Interface mutations in a minibinder against the antitoxin PezA

A tyrosine flanked by two glycines on the same helical face marks the site studied on PezA, an antitoxin from Streptococcus pneumoniae serotype 4. Methionines and leucines lie nearby, among aspartates and arginines. All structures and effects on binding described here were computed, not measured.

Target sequence: MIGKNIKSLRKTHDLTQLEFARIVGISRNSLSRYENGTSSVSTELIDIICQKFNVSYVDIVGEDKMLNPVEDYELTLKIEIVKERGANLLSRLYRYQDSQGISIDDESNPWILMSDDLSDLIHTNIYLVETFDEIERYSGYLDGIERMLEISEKRMVA

Starting binder sequence: MSLLEKVKNRVEQFLELIPDDVDPEDKKQILKKLAKGIVLKFGDDDDDNEDEIVEKTMDKLSDRLQ

The predicted pose of the binder on its target:
């Protein structure tokens, strides 16, 4: 409701989530959660938005324009599914690294880089997703990590 | 450093993890999937050339995939 009105305002001004978040003084991740309706929006934030964009409270808290709520719900669900799969793969990466004696201090080790990249993507970048094509790229990336683990685990010395 | 260079360097590091006896086509598919994800990490909202970056990365690494 309010989140959809915030998203509509942002898109009307041709702003990315990151750009809008910087203007109003919040994190990009918080904005994504507000727009998707997974976190409530404070009155203080609504005031800031109204001031920065010269709009009324009614423009933000009033009845939202018709959106495709089925499509928005489906994207949110796919994001959560991919996040859970990513978290499981991250745990599997950590267990593999431990089994091979790979030190977390070895910052240039490609296995450590892989787990660091995955962690960043599922805890931060995934909240930037706005399209089904974007989330499908996450799914493909997880497929690649899973293949790497499958190949490497098959070759482990007991 | 350019987006292409960042993506290529990271994918090249991941190539080191793949055993030499893995089929070259399997290597290519694995790395292509990883490259698409790395573009998500290093790219921004205004970069419309993500597919081109992946293609160029795979082209630059093609000799090592043989």

The binder had 66 residues, so numbers above 100 refer to the target, and lower-numbered target residues are identified as such. Initially, the binder's first helix lay against Pro110, Leu113 and Met114, and the following loop met Ile151 and Arg155. Its second helix placed Leu34 on the tyrosine, Tyr141, while its third helix paired Glu50 and Asp51 with Arg137.

Trial 1 put tyrosine in place of binder Arg10 and tryptophan in place of Leu40. Predicted affinity fell sharply. Position 10 exchanged its salt bridge to Asp117 and packing on Leu113 for hydrogen bonds to Asp117 and Tyr141. Trp40 rested against Asn125 and Tyr138 but lacked the leucine's backbone hydrogen bond to Asn125 and its contact with Arg137. Either the lost charge pair or the added bulk could have been responsible, and both mutations were dropped.

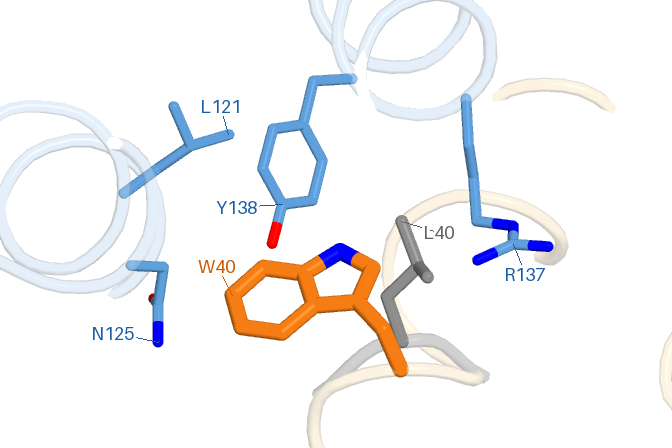
Tryptophan in place of Leu40 near target Asn125, Arg137 and Tyr138, with the old side chain overlaid in gray, the new one in orange and target residues in blue. The close-ups each come from a single predicted structure, whose polar contacts are dashed; the text follows the consensus of the predictions, so the two can differ.

Trial 2 introduced glutamine in place of Pro19 and lysine in place of Asp45, both in loops. The predicted effect was neutral. Gln19 kept the proline's contact with Arg155 but not with Ile151. Lys45 formed salt bridges to Glu130 and Glu134 and a hydrogen bond to the Leu128 backbone, gains possibly offset as Leu17 and Ile30 lost contact with Met148. Neither mutation was kept.

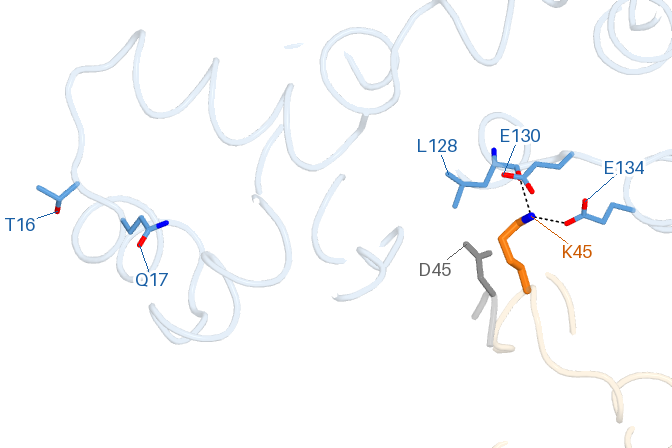
Lysine in place of Asp45, with target Leu128, Glu130 and Glu134.

With tyrosine in place of both Pro19 and Asp21 in trial 3, predicted affinity fell. Tyr19 found no stable partner where proline had touched Ile151 and Arg155. Tyr21 met Arg155 through packing and a backbone hydrogen bond, but the salt bridge was gone. A rigid proline and a negative charge may suit this loop better than large rings, and the starting design remained the best so far.

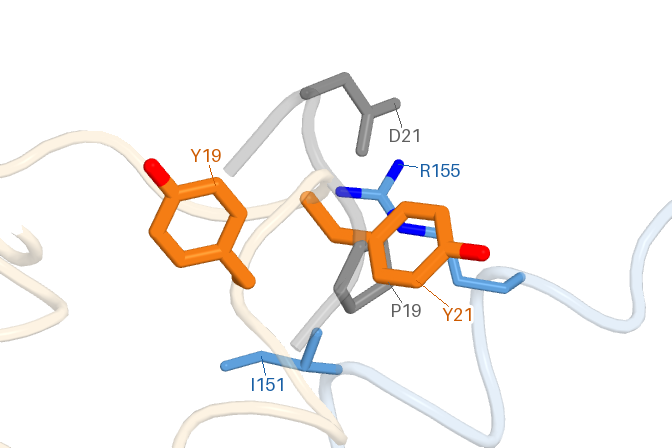
Tyrosines in place of Pro19 and Asp21, with target Ile151 and Arg155.

Trial 4 tested tyrosine in place of Phe14 in the first helix and glutamate in place of Asp26 in the second. Predicted affinity rose. Phenylalanine had lain against Leu113 and Met114, whereas tyrosine contacted Met114 and Tyr141 and hydrogen-bonded to Asp117 and Tyr141. A tyrosine hydroxyl lets an aromatic ring engage polar groups bordering a nonpolar patch. Glu26, one methylene longer than the unengaged aspartate, formed a salt bridge to Arg147. Either mutation could explain the gain, and both were carried forward.

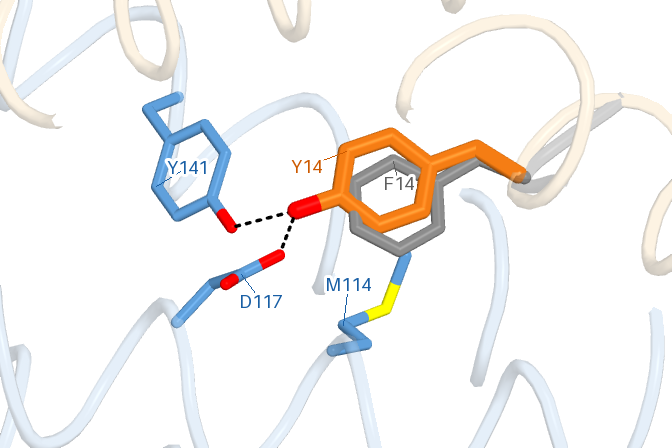
Tyrosine in place of Phe14, overlaid in the new pose with target Met114, Asp117 and Tyr141.

In trial 5, phenylalanine in place of Tyr14 and serine in place of Lys33 had a negative predicted effect. The ring returned to Leu113 and Met114, giving up its hydrogen bonds to Asp117 and Tyr141. Position 33, in the second helix, only grazed the target with either side chain. The missing hydroxyl was the more visible change, but its effect could not be separated from that of the serine. The pair was discarded.

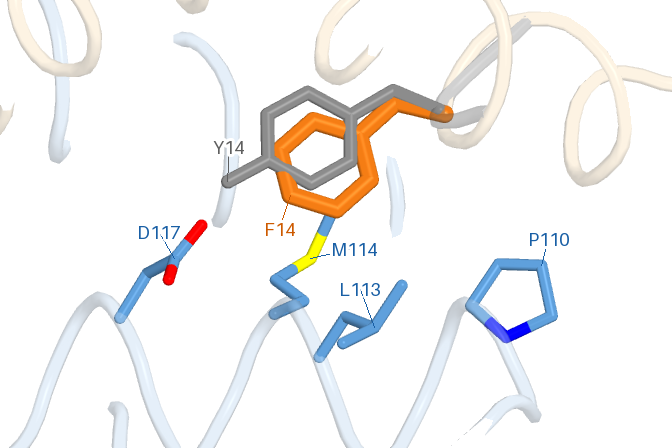
Phenylalanine in place of Tyr14, overlaid in the new pose with target Leu113, Met114 and Asp117.

Trial 6 put asparagine in place of Lys33 and tryptophan in place of Asp51. Predicted affinity held level with the best design so far. Asn33 settled against Gly140 and made a main-chain hydrogen bond with Tyr141, while Trp51 merely brushed Arg137, the aspartate's salt-bridge partner. Gain and loss may have cancelled, and neither mutation was retained.

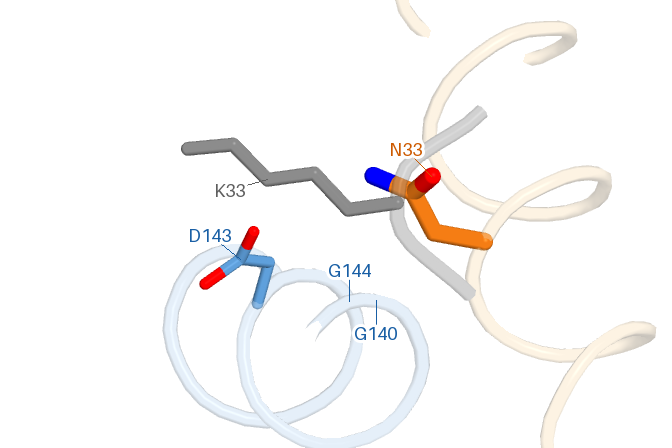
Asparagine in place of Lys33, with target Gly140, Asp143 and Gly144.

Trial 7 introduced valine in place of Leu40 and methionine in place of Lys41, late in the second helix. The predicted effect was positive. Val40 kept contact with Arg137 and Tyr138 and added Glu134, although the backbone hydrogen bond to Asn125 disappeared. Lysine had formed salt bridges to Asp117 and Asp120, whereas methionine lay among Leu121, Asn125, Tyr138 and Tyr141, plausible surroundings for a flexible nonpolar chain. The binder also shifted, bringing Lys36 onto Arg137 and Ile38 onto Tyr141, so the benefit may have belonged to the whole rearrangement. This variant became the best design so far.

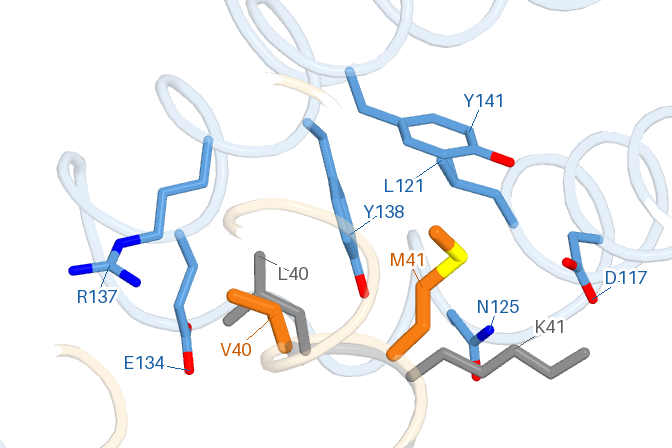
Valine in place of Leu40 and methionine in place of Lys41, overlaid in the new pose with target Leu121, Asn125, Glu134, Arg137, Tyr138 and Tyr141.

Glutamate in place of Gln29 and leucine in place of Lys33 left predicted affinity essentially unchanged in trial 8. Position 29, previously unengaged on the second helix, gained a salt bridge to Arg147, and Leu33 covered Gly140, Asp143 and Gly144. Because Arg147 was already paired with Glu26, another acid may have had little to add. Both mutations were set aside.

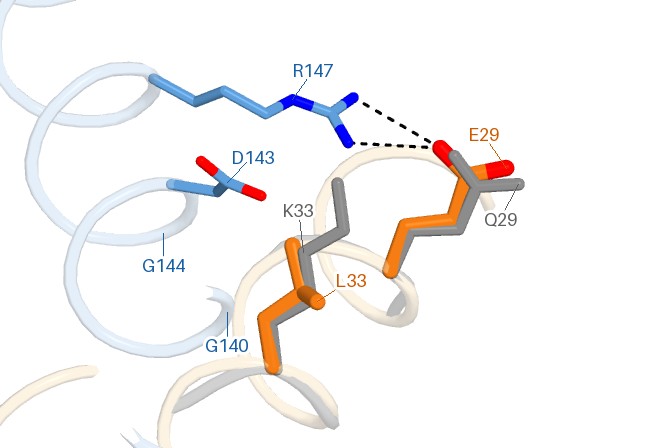
Glutamate in place of Gln29 and leucine in place of Lys33, overlaid in the new pose with target Gly140, Asp143, Gly144 and Arg147.

Trial 9 combined leucine in place of Lys33 with arginine in place of Ser62, and the predicted effect was negligible. Leucine again lay over Gly140 and Gly144, which lysine had only skimmed, while Lys36 lost contact with Arg137. Position 62, in the third helix, had no lasting target contact before or after. Neither mutation was adopted.

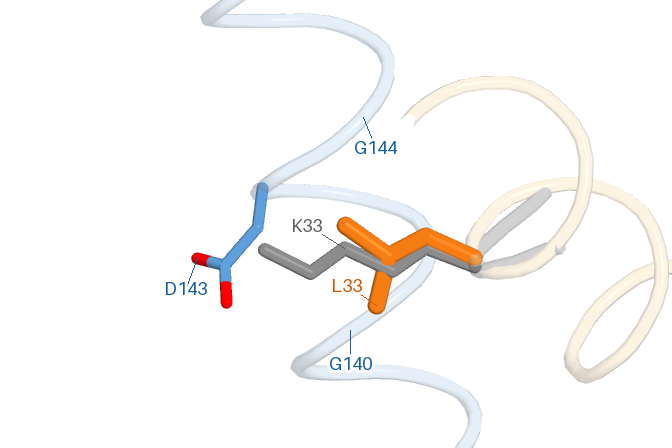
Leucine in place of Lys33, with target Gly140, Asp143 and Gly144.

Trial 10 put leucine in place of both Lys33 and Ile38. Predicted affinity stayed about the same. Leu38 touched Tyr141 as isoleucine had, and Leu33 covered the same glycines, while the contacts of Lys36 with Arg137 and Met41 with Asn125 lapsed. Across its different pairings, extra packing at position 33 thus appeared to offer little. The best design so far was unchanged.

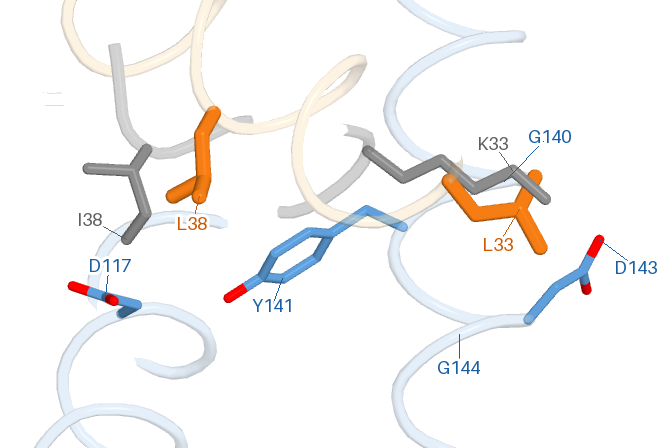
Leucines in place of Lys33 and Ile38, with target Asp117, Gly140, Tyr141 and Gly144.

In trial 11, lysine in place of Met41 and tyrosine in place of Asp46 gave a neutral prediction. Lysine recovered the salt bridges to Asp117 and Asp120 at the expense of packing against Leu121, Tyr138 and Tyr141. In the loop, Tyr46 lost the aspartate's salt bridge to the target's Arg10 and found no replacement. Position 41 seemed to accept either charge pairing or nonpolar packing, which cautioned against crediting methionine alone for trial 7. The mutations were not kept.

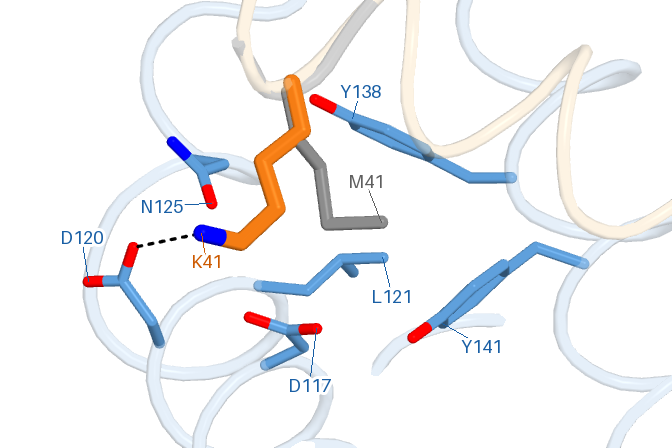
Lysine in place of Met41, with target Asp117, Asp120, Leu121 and Asn125.

Trial 12 tested aspartate in place of Glu26 and threonine in place of Asp45, with no appreciable change in predicted affinity. The shorter acid scarcely reached Arg147, and that salt bridge was lost. Meanwhile, the previously free position 45 met the target's Thr16 and Gln17, and binder Asp44 paired with the target's Arg28. These loop contacts may have compensated, but neither mutation was carried forward.

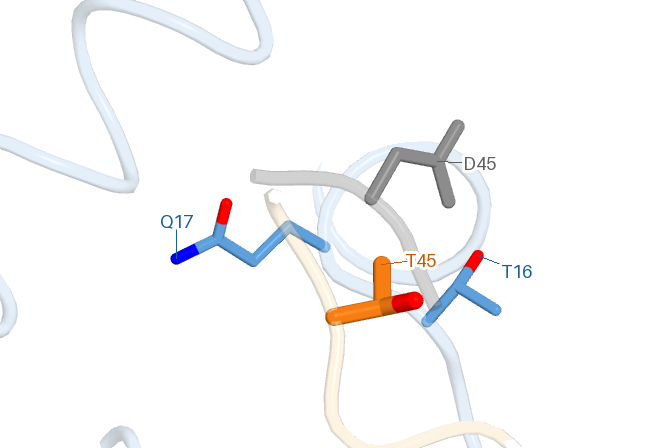
Threonine in place of Asp45, overlaid in the new pose with target Thr16 and Gln17.

Trial 13 put phenylalanine in place of Tyr14 and aspartate in place of Asn49. The predicted effect was neutral. As in trial 5, Phe14 lay against Leu113 and Met114 without the hydrogen bonds to Asp117 and Tyr141, while loop position 49 remained unengaged. The contacts did not explain why the loss was tolerated here, leaving the value of the hydroxyl uncertain. Tyr14 and Asn49 were retained.

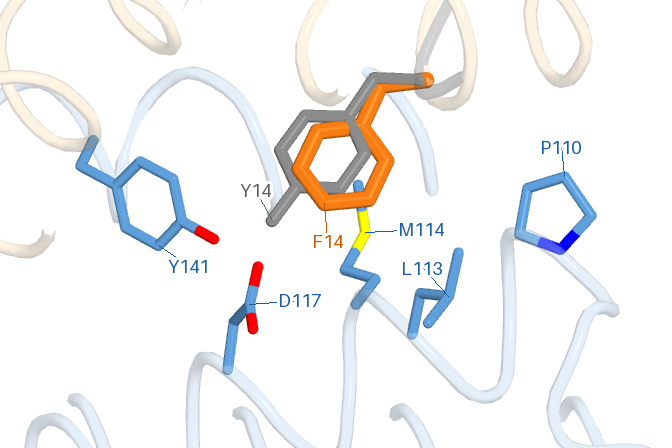
Phenylalanine in place of Tyr14, overlaid in the new pose with target Leu113, Met114, Asp117 and Tyr141.

With leucine in place of Ile38 and proline in place of Asp46 in trial 14, predicted affinity rose slightly. Leu38 preserved the contact with Tyr141, and Ile30 gained one with Gly144. Pro46 gave up the salt bridge to the target's Arg10 and had no steady partner. Proline may have restrained the loop, or leucine may have subtly reseated the helix, although Leu38 had brought no net gain in trial 10. Both mutations entered the best design so far.

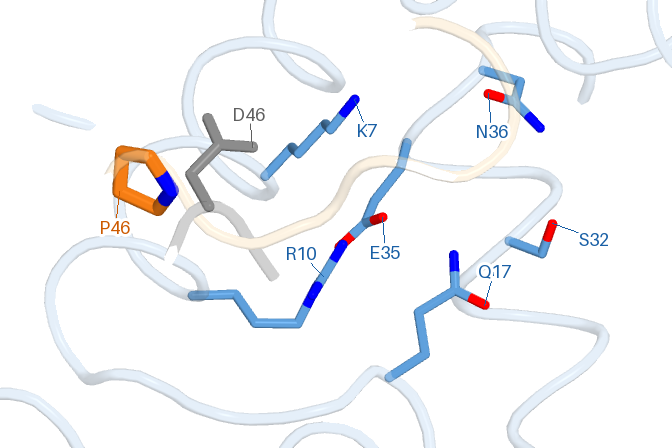
Proline in place of Asp46, with the target's Lys7, Arg10, Gln17 and Glu35.

Trial 15 introduced tyrosine in place of Glu26 and lysine in place of Val40. Predicted affinity hardly moved. Tyr26 traded the Arg147 salt bridge for packing against Ile151. Lys40 maintained valine's contacts with Glu134, Arg137 and Tyr138, presumably through its aliphatic stem, but brought a positive charge close to Arg137. Neither mutation was kept.

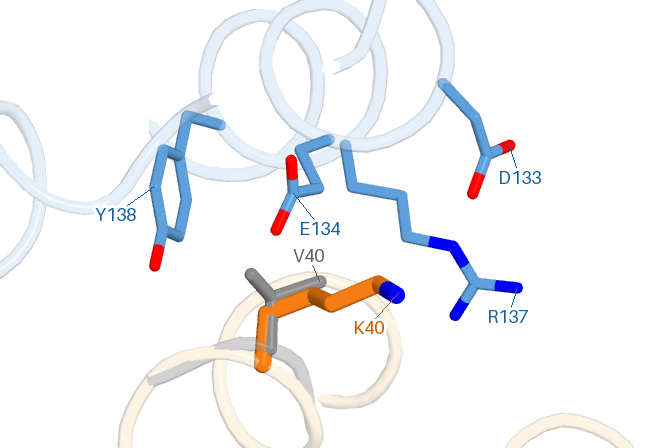
Lysine in place of Val40, with target Glu134, Arg137 and Tyr138.

The best design overall came from trial 14, and its predicted affinity was far above that of the start. It carried the new residues Tyr14, Glu26, Leu38, Val40, Met41 and Pro46, and its interface was modelled with confidence.

Final binder sequence: MSLLEKVKNRVEQYLELIPDDVDPEEKKQILKKLAKGLVVMFGDDPDDNEDEIVEKTMDKLSDRLQ

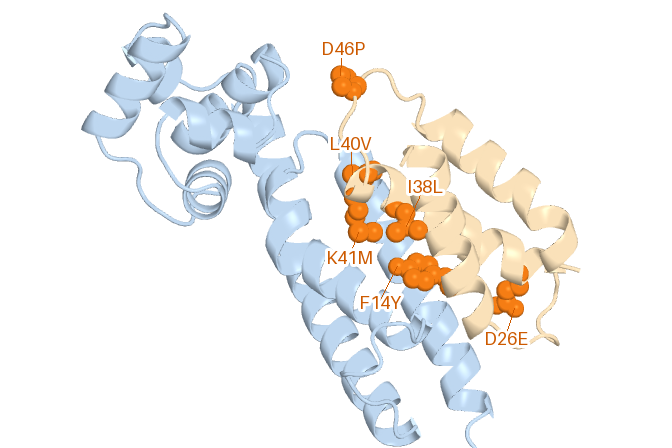
The final complex, with the target in pale blue, the binder in pale orange and side chains that differ from the start as orange spheres.

Taken together, the predictions favored a nonpolar core, with Leu17, Ile18 and Ile30 around Met148 and with Leu34, Leu38 and Met41 around Tyr141. The clearest predicted gains came in pairs. One combined a hydrogen-bonding aromatic at position 14 with an acid at 26 long enough to reach Arg147. The other combined a compact valine at 40 with a flexible methionine at 41. None of these appeared indispensable, since each was replaced without predicted cost in some combination. Leucine at 38 with proline at 46 added a little more.

Around the core, the favored design matched the target's charges, with binder Arg10 facing Asp117, Asp21 facing Arg155, and Glu50 and Asp51 facing Arg137. Extra contacts from positions 29, 33 and 45 brought no net predicted benefit in the pairs tested. The predictions argued against combining Phe14 with Ser33, against tyrosines replacing Pro19 and Asp21 together, and most strongly against bulky aromatics at both 10 and 40.